# Substitutions in an antibody Fv against a 14-3-3 domain-containing protein

The target is a 14-3-3 domain-containing protein: MTQPRNSLVQKARLAEQAERYDDMAAAMKSVTELNEALSNEERNLLSVAYKNVVGARRSSWRVISSIEQKTSTDGNEKKIEMVRAYREKIEKELEAVCQDVLNLLDNFLIKNCSDTQHETGPSRLVLVCSKTSLMSMAMAFKPLGQLC

The starting Fv, numbered sequentially along each chain, is: VH: QVQLQQSDAELVKPGASVKISCKASGYTFTDYDMHWAKQKPEQGLEWIGYIDPKKGITKYNEKFKGKATLTADKSSSTAYMQLNSLTSEDSAVYFCKRYFGPHWGQGTTLTVSS VL: DIQMTQSPASLSVSVGETVTITCRASENIDGELAWYQQKQGKSPQLLVYAASKLADGVPSRFSGSGSGTQYSLKINSLQSEDFGSYYCQHELYPPYTFGGGTRLEIK

Backbone model:
């Protein structure tokens, strides 16, 4: 059973107020997957959600990477391995978020924002999934929202 | 200890190609992207692009597409930048830099002179 | 592409003075900004990352601040070893452009 569209949008609004951005992104992902054009508010909710999800992971990645750099000179092999494993866990979370955004863009957002009559429609977005480019994923929705 | 050791300075003629190397040590080479930058004395720093040595993914500043080609050799922990069709505008110091943190190579000076 | 406008281009000040260098991004970069110091003939050295976090070993007289499109590097009680060039760079999405640089000269 799927939730009604308006309930999912309301869930995203509540999740934003509660600062639960993973829940917010999940709700707006579900709205997007209904394969209907998003309103201006809905595009903004989607953008805010993924911007915060990515931002939190990027911040965590920088913290862990700094700890890893300091720990590499300690000689404590167990700690070094634990820190590296935790950084890799964060990287996998970022890759999963990247894949969510790519799937939403490729399968829903561009198609529902298409301008079959004009060349002024949405531009093809090029996203690169690496440690560096994962940090720019949340900003990809802002230009798309303006074009639709 | 993280080190990025770049190849020696190059003096080359216009129209030639050059391949600058950046050998990494003191960390797992495939865990971090490698970035490249150009610096001319009067123009400051320009970002050229990066390579993800694990996946082979590259991204270039549009200005350097066709000019620069980034590669990585996992077995030697070495990143490479090839510069083609050299002109005097390519004379600069070129740096490699590991993403994230303070780790820069020492720079490779390229002089293109007839 | 995000353009970084850095000011001033050069600055001549006395030891002990406070210096502020600014960097404006052409769009919101969400604090994804680094500051570098470069001495003549050397590689750049990281001062600040994530807009406000000091890199290891950087004296506390350096500080970064800002949000959105406006960012600043502040040097309190300038020392003679602080002369050189300073660059900002955004790290939000490619191309990761640098500001034009600020040459800091000690009177």
């Amino acid at each position: 059973m799927t939730q009604p569209r308006n309930s999912l949008v309301q869930k995203a609004r509540l999740a934003e107020q509660a600062e639960r951005y993973d829940d917010m992104a999940a709700a707006m992902k579900s709205v997007t997957e209904l394969n209907e054009a998003l309103s201006n508010e809905e595009r903004n909710l989607l953008s805010v959600a993924y911007k915060n999800v990515v931002g939190a992971r990027r911040s965590s990645w920088r913290v862990i990477s700094s700890i890893e750099q300091k720990t590499s000179t300690d000689g404590n092999e167990k700690k070094i391995e634990m820190v590296r494993a935790y950084r890799e866990k964060i990287e996998k979370e970022l890759e999963a978020v990247c894949q969510d955004v790519l799937n939403l863009l490729d399968n829903f957002l561009i198609k529902n924002c298409s301008d079959t009559q004009h060349e002024t429609g949405p531009s093809r977005l090029v996203l690169v999934c690496s440690k560096t480019s994962l940090m720019s994923m949340a900003m990809a929705f802002k230009p798309l929202g303006q074009l639709c | 200890q993280v080190q990025l050791q770049q190849s020696d300075a190059e003096l080359v003629k216009p129209g030639a190609s050059v391949k600058i190397s950046c050998k990494a040590s003191g960390y797992t080479f495939t865990d971090y992207d490698m970035h490249w930058a150009k610096q001319k004395p009067e123009q400051g720093l320009e970002w050229i692009g990066y390579i993800d040595p694990k996946k082979g993914i590259t991204k270039y500043n549009e200005k350097f597409k066709g000019k620069a080609t980034l590669t990585a050799d996992k077995s030697s922990s070495t990143a490479y930048m090839q510069l083609n069709s050299l002109t005097s505008e390519d004379s600069a110091v070129y740096f490699c830099k590991r993403y994230f943190g303070p780790h820069w190579g020492q720079g490779t000076t390229l002089t293109v002179s007839s | 592409d995000i353009q970084m406008t850095q000011s001033p281009a050069s600055l001549s000040v006395s030891v002990g003075e406070t210096v502020t260098i600014t960097c404006r991004a052409s769009e919101n970069i969400d604090g994804e900004l680094a500051w570098y110091q470069q001495k003549q003939g050397k590689s750049p050295q990281l001062l600040v990352y994530a807009a406000s976090k000091l890199a290891d070993g950087v004296p506390s007289r350096f500080s970064g601040s800002g949000s959105g499109t406006q960012y600043s590097l502040k040097i309190n009680s300038l020392q003679s070893e602080d002369f050189g060039s300073y660059y900002c760079q955004h790290e939000l999405y490619p191309p990761y452009t640098f500001g034009g640089g600020t040459r800091l000269e000690i009177k």

All structures and binding effects here are computed, not measured, and may be mistaken.

## The heavy-chain loops and the light-chain rim

Step 1 makes two substitutions, H:F29->L and H:G101->P, and the modelled interface improves. (H: and L: mark the heavy and light chains; unprefixed residues are the target's.) In CDR-H3, glycine only grazes Q69, whereas proline rests against both S65 and Q69 on a target helix. H:R98 gains a hydrogen bond to Q69, and L:E91 a salt bridge to R62. Proline plausibly adds surface and stiffens the loop, although H:L29, which like H:F29 has no lasting target contact, could act indirectly. Both enter the reference, the best design so far, on which each step builds.

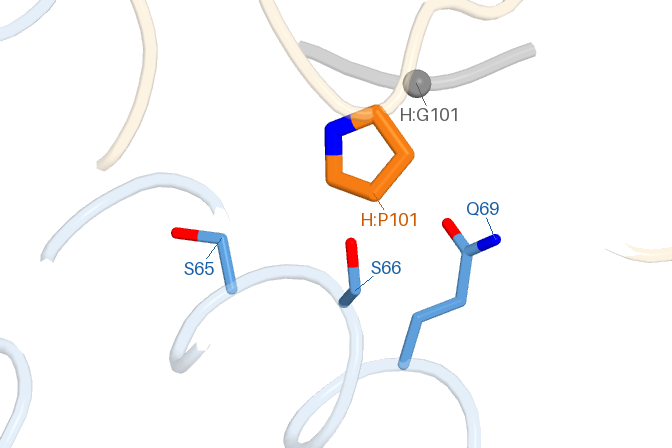
H:G101->P beside S65, S66 and Q69, with the old side chain gray, the new one orange and target residues blue. These views use one predicted model apiece and draw its polar contacts as dashes; only those that persist from model to model count as bonds in the text.

Step 2, L:G31->N with L:S52->D, is predicted to be neutral. These CDR-L1 and CDR-L2 positions do not engage the target before or after, which probably explains why new polar groups matter so little. The reference stands.

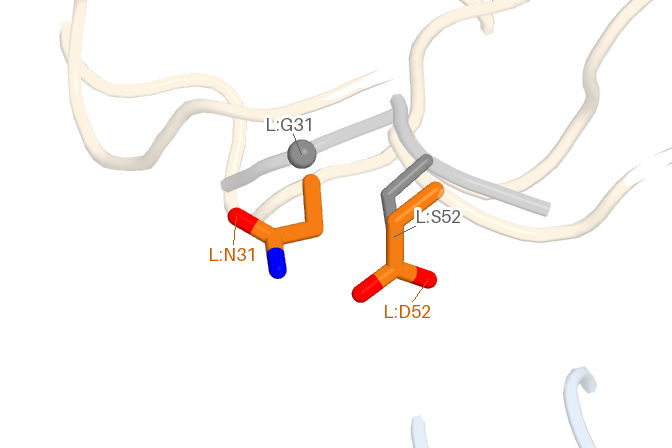
L:G31->N and L:S52->D, with no target residue near enough to draw.

Step 3 pairs H:K55->R with L:L92->R and is computed to be strongly unfavorable. H:K55 in CDR-H2 forms a salt bridge with E95, and L:L92 in CDR-L3 brushes R58, A138 and M139. Neither arginine finds a stable partner. The Fv shifts, breaking the bridges from H:D31 to R87 and from L:D30 to K51. Keeping a charge does not guarantee keeping its bridge, and a new positive charge near R58 may add repulsion. Both are discarded.

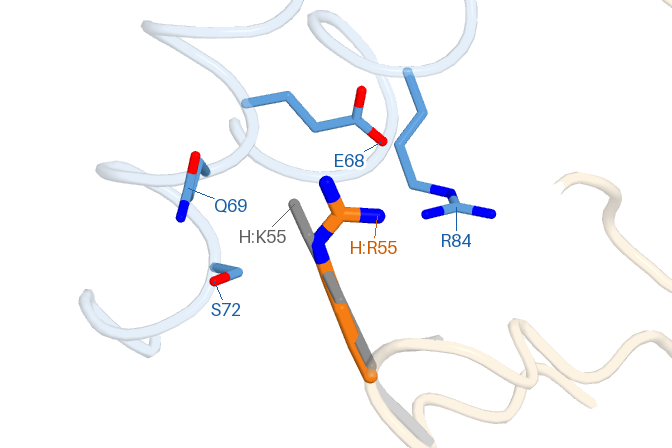
H:K55->R, with the old binder overlaid on the new pose and E68, Q69, S72 and R84 drawn.

With H:Y50->A and H:P101->T in step 4, the modelled interface deteriorates. H:Y50 in CDR-H2 skims K131, T132, S133 and S136, while alanine meets M135 in a shifted pose. Threonine gives up proline's packing against S65 and Q69, and both H:R98 and H:H103 lose their hydrogen bonds to Q69. A loosened hold on that helix is a likely cause, and the reference is retained.

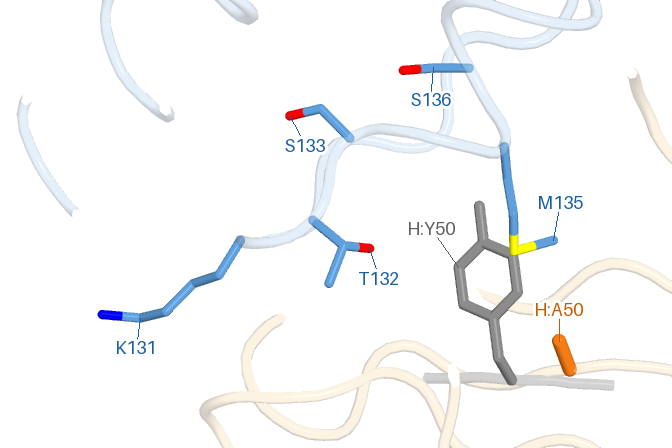
H:Y50->A with K131, T132, S133, M135 and S136.

Step 5 combines H:D33->S and H:F100->Y, which is predicted to be highly deleterious. Serine preserves the CDR-H1 hydrogen bond to S133. Tyrosine preserves the CDR-H3 packing against W61 and R62 and adds a hydrogen bond to S66. These contacts do not explain the loss, and neither substitution is kept.

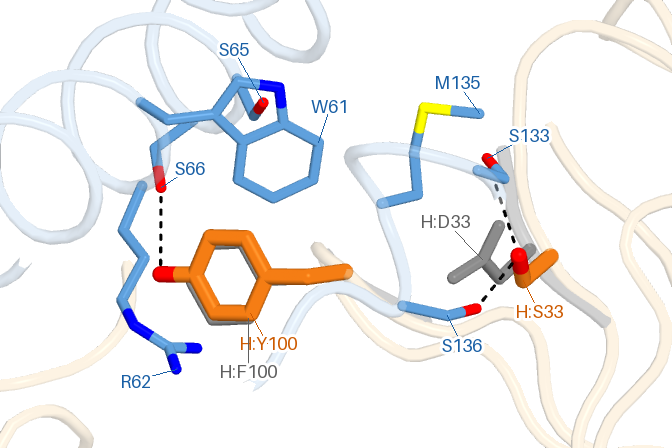
H:F100->Y and H:D33->S with W61, R62, S65, S66 and S133.

## Along the target's helices

Step 6, H:T28->I with H:R98->H, is computed to be favorable. In CDR-H1, isoleucine lies against R84, which threonine does not reliably reach; the hydrocarbon stem of an arginine can suit a nonpolar neighbor. At the base of CDR-H3, histidine trades the hydrogen bond to Q69 for a glancing contact. H:V2 now meets Q69, and H:D31 bridges to R84 while nearing the like-charged E88. L:E91 loses its bridge to R62. Credit cannot be divided, and both substitutions join the reference.

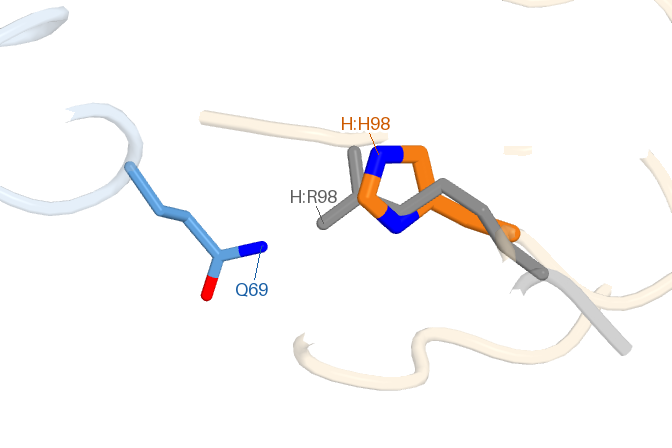
H:R98->H beside Q69.

In step 7, L:D30->K and L:Y49->R together are predicted to be severely damaging. In the reference, L:D30 forms a salt bridge with K51, and the framework residue L:Y49 leans on R62. The variant cannot be placed reliably, so its contacts are unknown. Each substitution would put a positive charge beside another, making repulsion a reasonable explanation. Both are dropped.

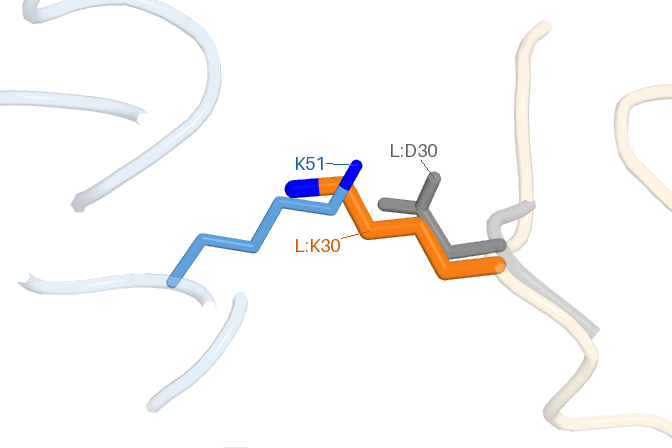
L:D30->K near K51, with the variant overlaid on the earlier pose.

Step 8 tries H:G26->K with H:F100->Y, and the result is computed to be unfavorable. Lysine loses glycine's faint contact with S72, while tyrosine still sits against W61 and R62. Hydrogen bonds to S133, S136 and R58 disappear elsewhere. H:Y100 now features in two setbacks, suggesting that its hydroxyl fits poorly, though it is not tested alone. The reference is unchanged.

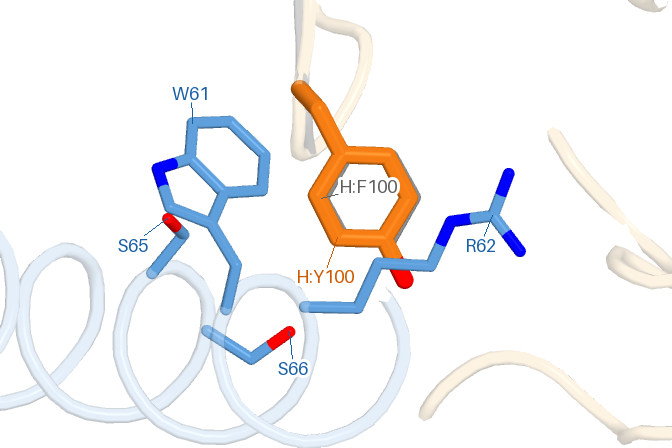
H:F100->Y with W61, R62, S65 and S66.

Step 9 brings H:K59->F, H:P101->E and L:E27->N, and the modelled interface deteriorates sharply. No dependable pose emerges. In the reference, H:K59 has no regular partner, but H:P101 fits against S65, S66 and Q69, and L:E27 pairs with K142. Removing both a compact ring and a salt-bridging charge may be too much. None is carried forward.

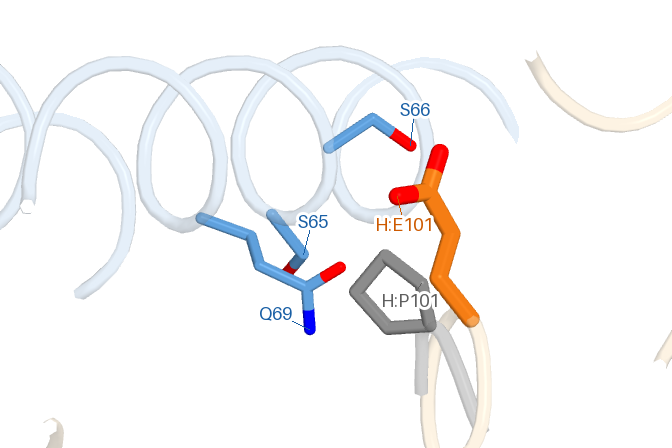
H:P101->E near S65, S66 and Q69, with the variant overlaid on the earlier pose.

H:Y32->Q and H:P101->N, in step 10, are predicted to be strongly deleterious. Again the variant's placement is uncertain. It lacks the CDR-H1 tyrosine that contacts W61, S65 and R87 and hydrogen-bonds to E68 and R87. Either loss could matter, but removal of the proline is shared with steps 4 and 9. The reference keeps both residues.

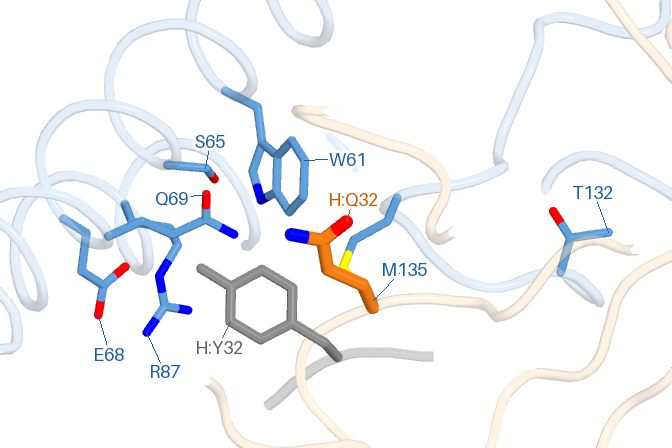
H:Y32->Q with W61, S65, E68, Q69 and R87.

## Around M135

Step 11 introduces H:Y50->L, L:S52->D and L:Y96->S, a set predicted to be beneficial. H:Y50 contacts S133 and hydrogen-bonds to S136, and L:Y96 in CDR-L3 rests on M135. Their smaller replacements only graze M135, while L:P94 now settles against it. Removing two bulky rings may let the methionine seat differently. L:D52 stays clear of the target, as in step 2, so it is probably a passenger. All three pass into the reference.

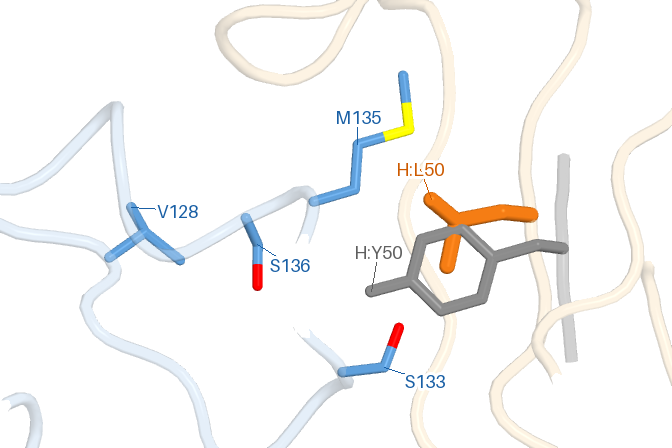
H:Y50->L with V128, S133, M135 and S136.

## CDR-H1 and the neighboring loops

Step 12, H:I28->T with H:Y32->F, is predicted to be tolerated, without a gain, so the reference stays. Threonine scarcely reaches R84. Phenylalanine keeps the ring contacts with W61 and R87 but has no hydroxyl to bond with E68 and R87. New hydrogen bonds from H:D33 to S130 and T132 may compensate.

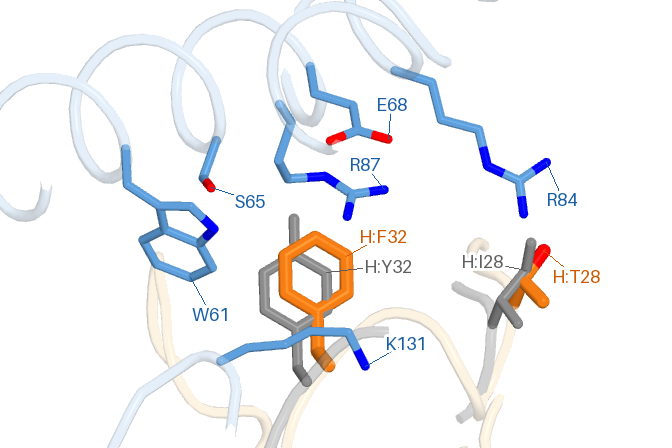
H:Y32->F and H:I28->T with W61, E68, R84 and R87.

For step 13, H:P101->T and L:E27->A are computed to be very unfavorable, and neither is adopted. Threonine holds Q69 but releases S65 and S66, and alanine cannot bridge to K142. H:Y32 also lets go of R87, and H:H103 loses its hydrogen bond to Q69. The result again points to the proline, although removing L:E27 could contribute, as in step 9.

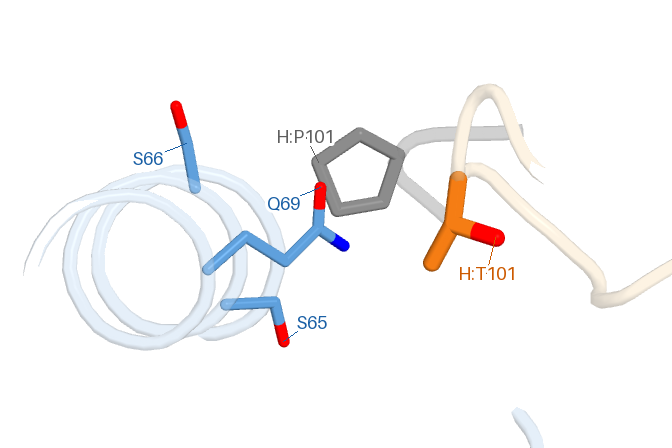
H:P101->T with S65, S66 and Q69.

Step 14 makes H:D33->N and H:I57->T, leaving the modelled interface about as good as before. The hydrogen bond from H:D33 to S133 fades to a light touch, and threonine loses isoleucine's contact with T132. The bridges from H:K55 to E95 and from L:E27 to K142 also vanish, so their loss alone probably does not explain steps 3, 9 and 13. The reference remains.

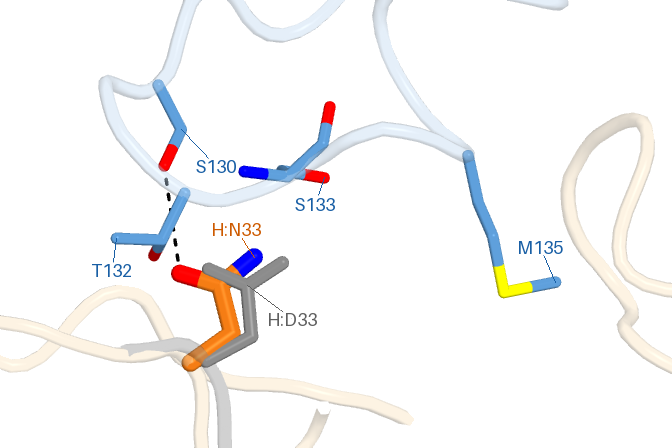
H:D33->N with S130, T132, S133 and M135.

In step 15, H:I28->T plus H:Y32->N is predicted to be neutral and is not retained. Threonine only brushes R84, and asparagine only brushes W61, without tyrosine's bonds to E68 and R87. A residue with many contacts can thus be replaceable. In hindsight, the proline substitution looks the likelier cause in step 10.

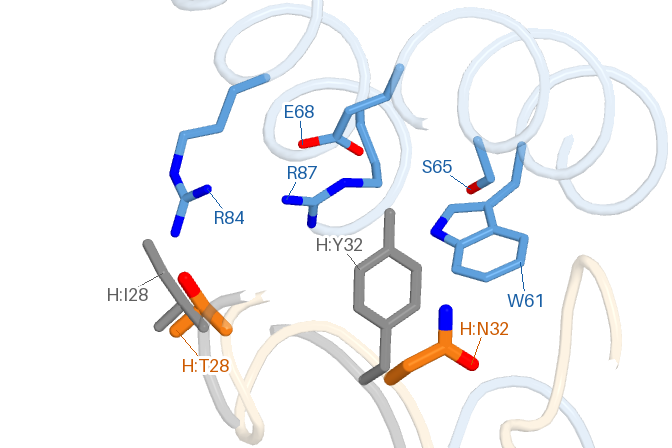
H:Y32->N and H:I28->T with W61, E68, R84 and R87.

Step 16 combines H:Y32->H with L:D30->E and is predicted to be tolerated, leaving the reference in place. Histidine keeps the contact with W61 but not those with E68 and R87, and L:P94 slips off M135. Glutamate loses aspartate's packing against K51 yet preserves the salt bridge. Set beside step 7, this suggests that charge matters more than length there.

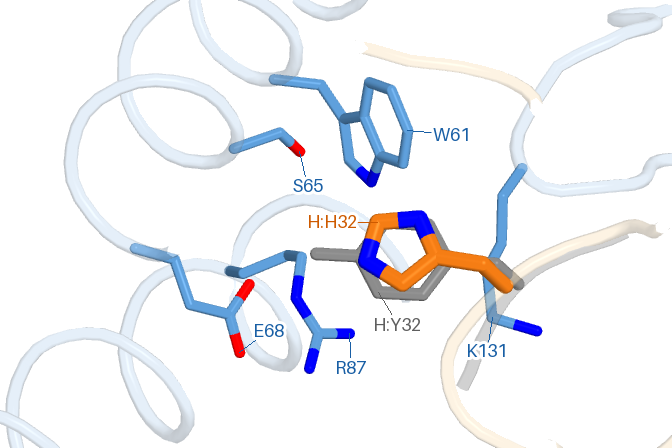
H:Y32->H with W61, S65, E68, R87 and K131.

## The interface as a whole

The best design is the reference from step 11, computed to be far more favorable than the start. It carries H:T28->I, H:F29->L, H:Y50->L, H:R98->H, H:G101->P, L:S52->D and L:Y96->S.

Its sequence is: VH: QVQLQQSDAELVKPGASVKISCKASGYILTDYDMHWAKQKPEQGLEWIGLIDPKKGITKYNEKFKGKATLTADKSSSTAYMQLNSLTSEDSAVYFCKHYFPPHWGQGTTLTVSS VL: DIQMTQSPASLSVSVGETVTITCRASENIDGELAWYQQKQGKSPQLLVYAADKLADGVPSRFSGSGSGTQYSLKINSLQSEDFGSYYCQHELYPPSTFGGGTRLEIK

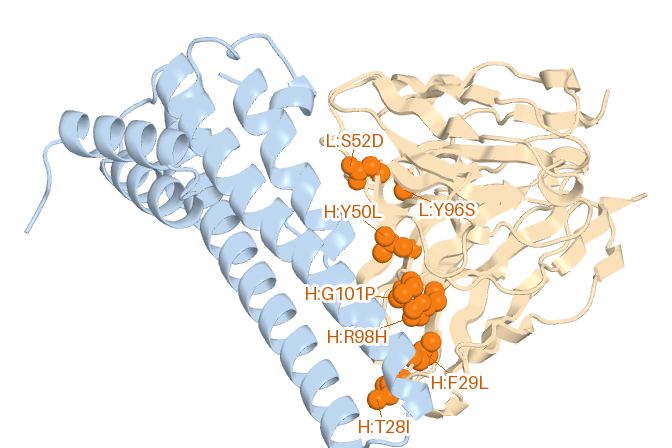
The final complex, with the target pale blue, the binder pale orange and side chains that differ from the start as orange spheres.

Because substitutions always come in groups, preferences at single positions are inferences. The predictions most consistently favor a CDR-H3 fitted to the helix from W61 to Q69, with a rigid proline at H:101 and phenylalanine rather than tyrosine at H:100. H:Y99 and H:H103 flank them but are never varied.

The predictions also favor acidic side chains facing the target's basic ones: aspartate or glutamate at L:30 for K51, alongside the unvaried L:E32 for R58 and R62, L:D56 for K70, and H:D31 for R84 and R87. Near M135, they prefer leucine at H:50 together with serine at L:96 over two tyrosines. H:28 and H:32 allow some variety.

The changes to avoid, on these predictions, are replacing H:P101, adding a hydroxyl to H:F100, and the paired basic substitutions at L:30 and L:49 or at H:55 and L:92, which can bring positive charge toward K51, R58 and R62.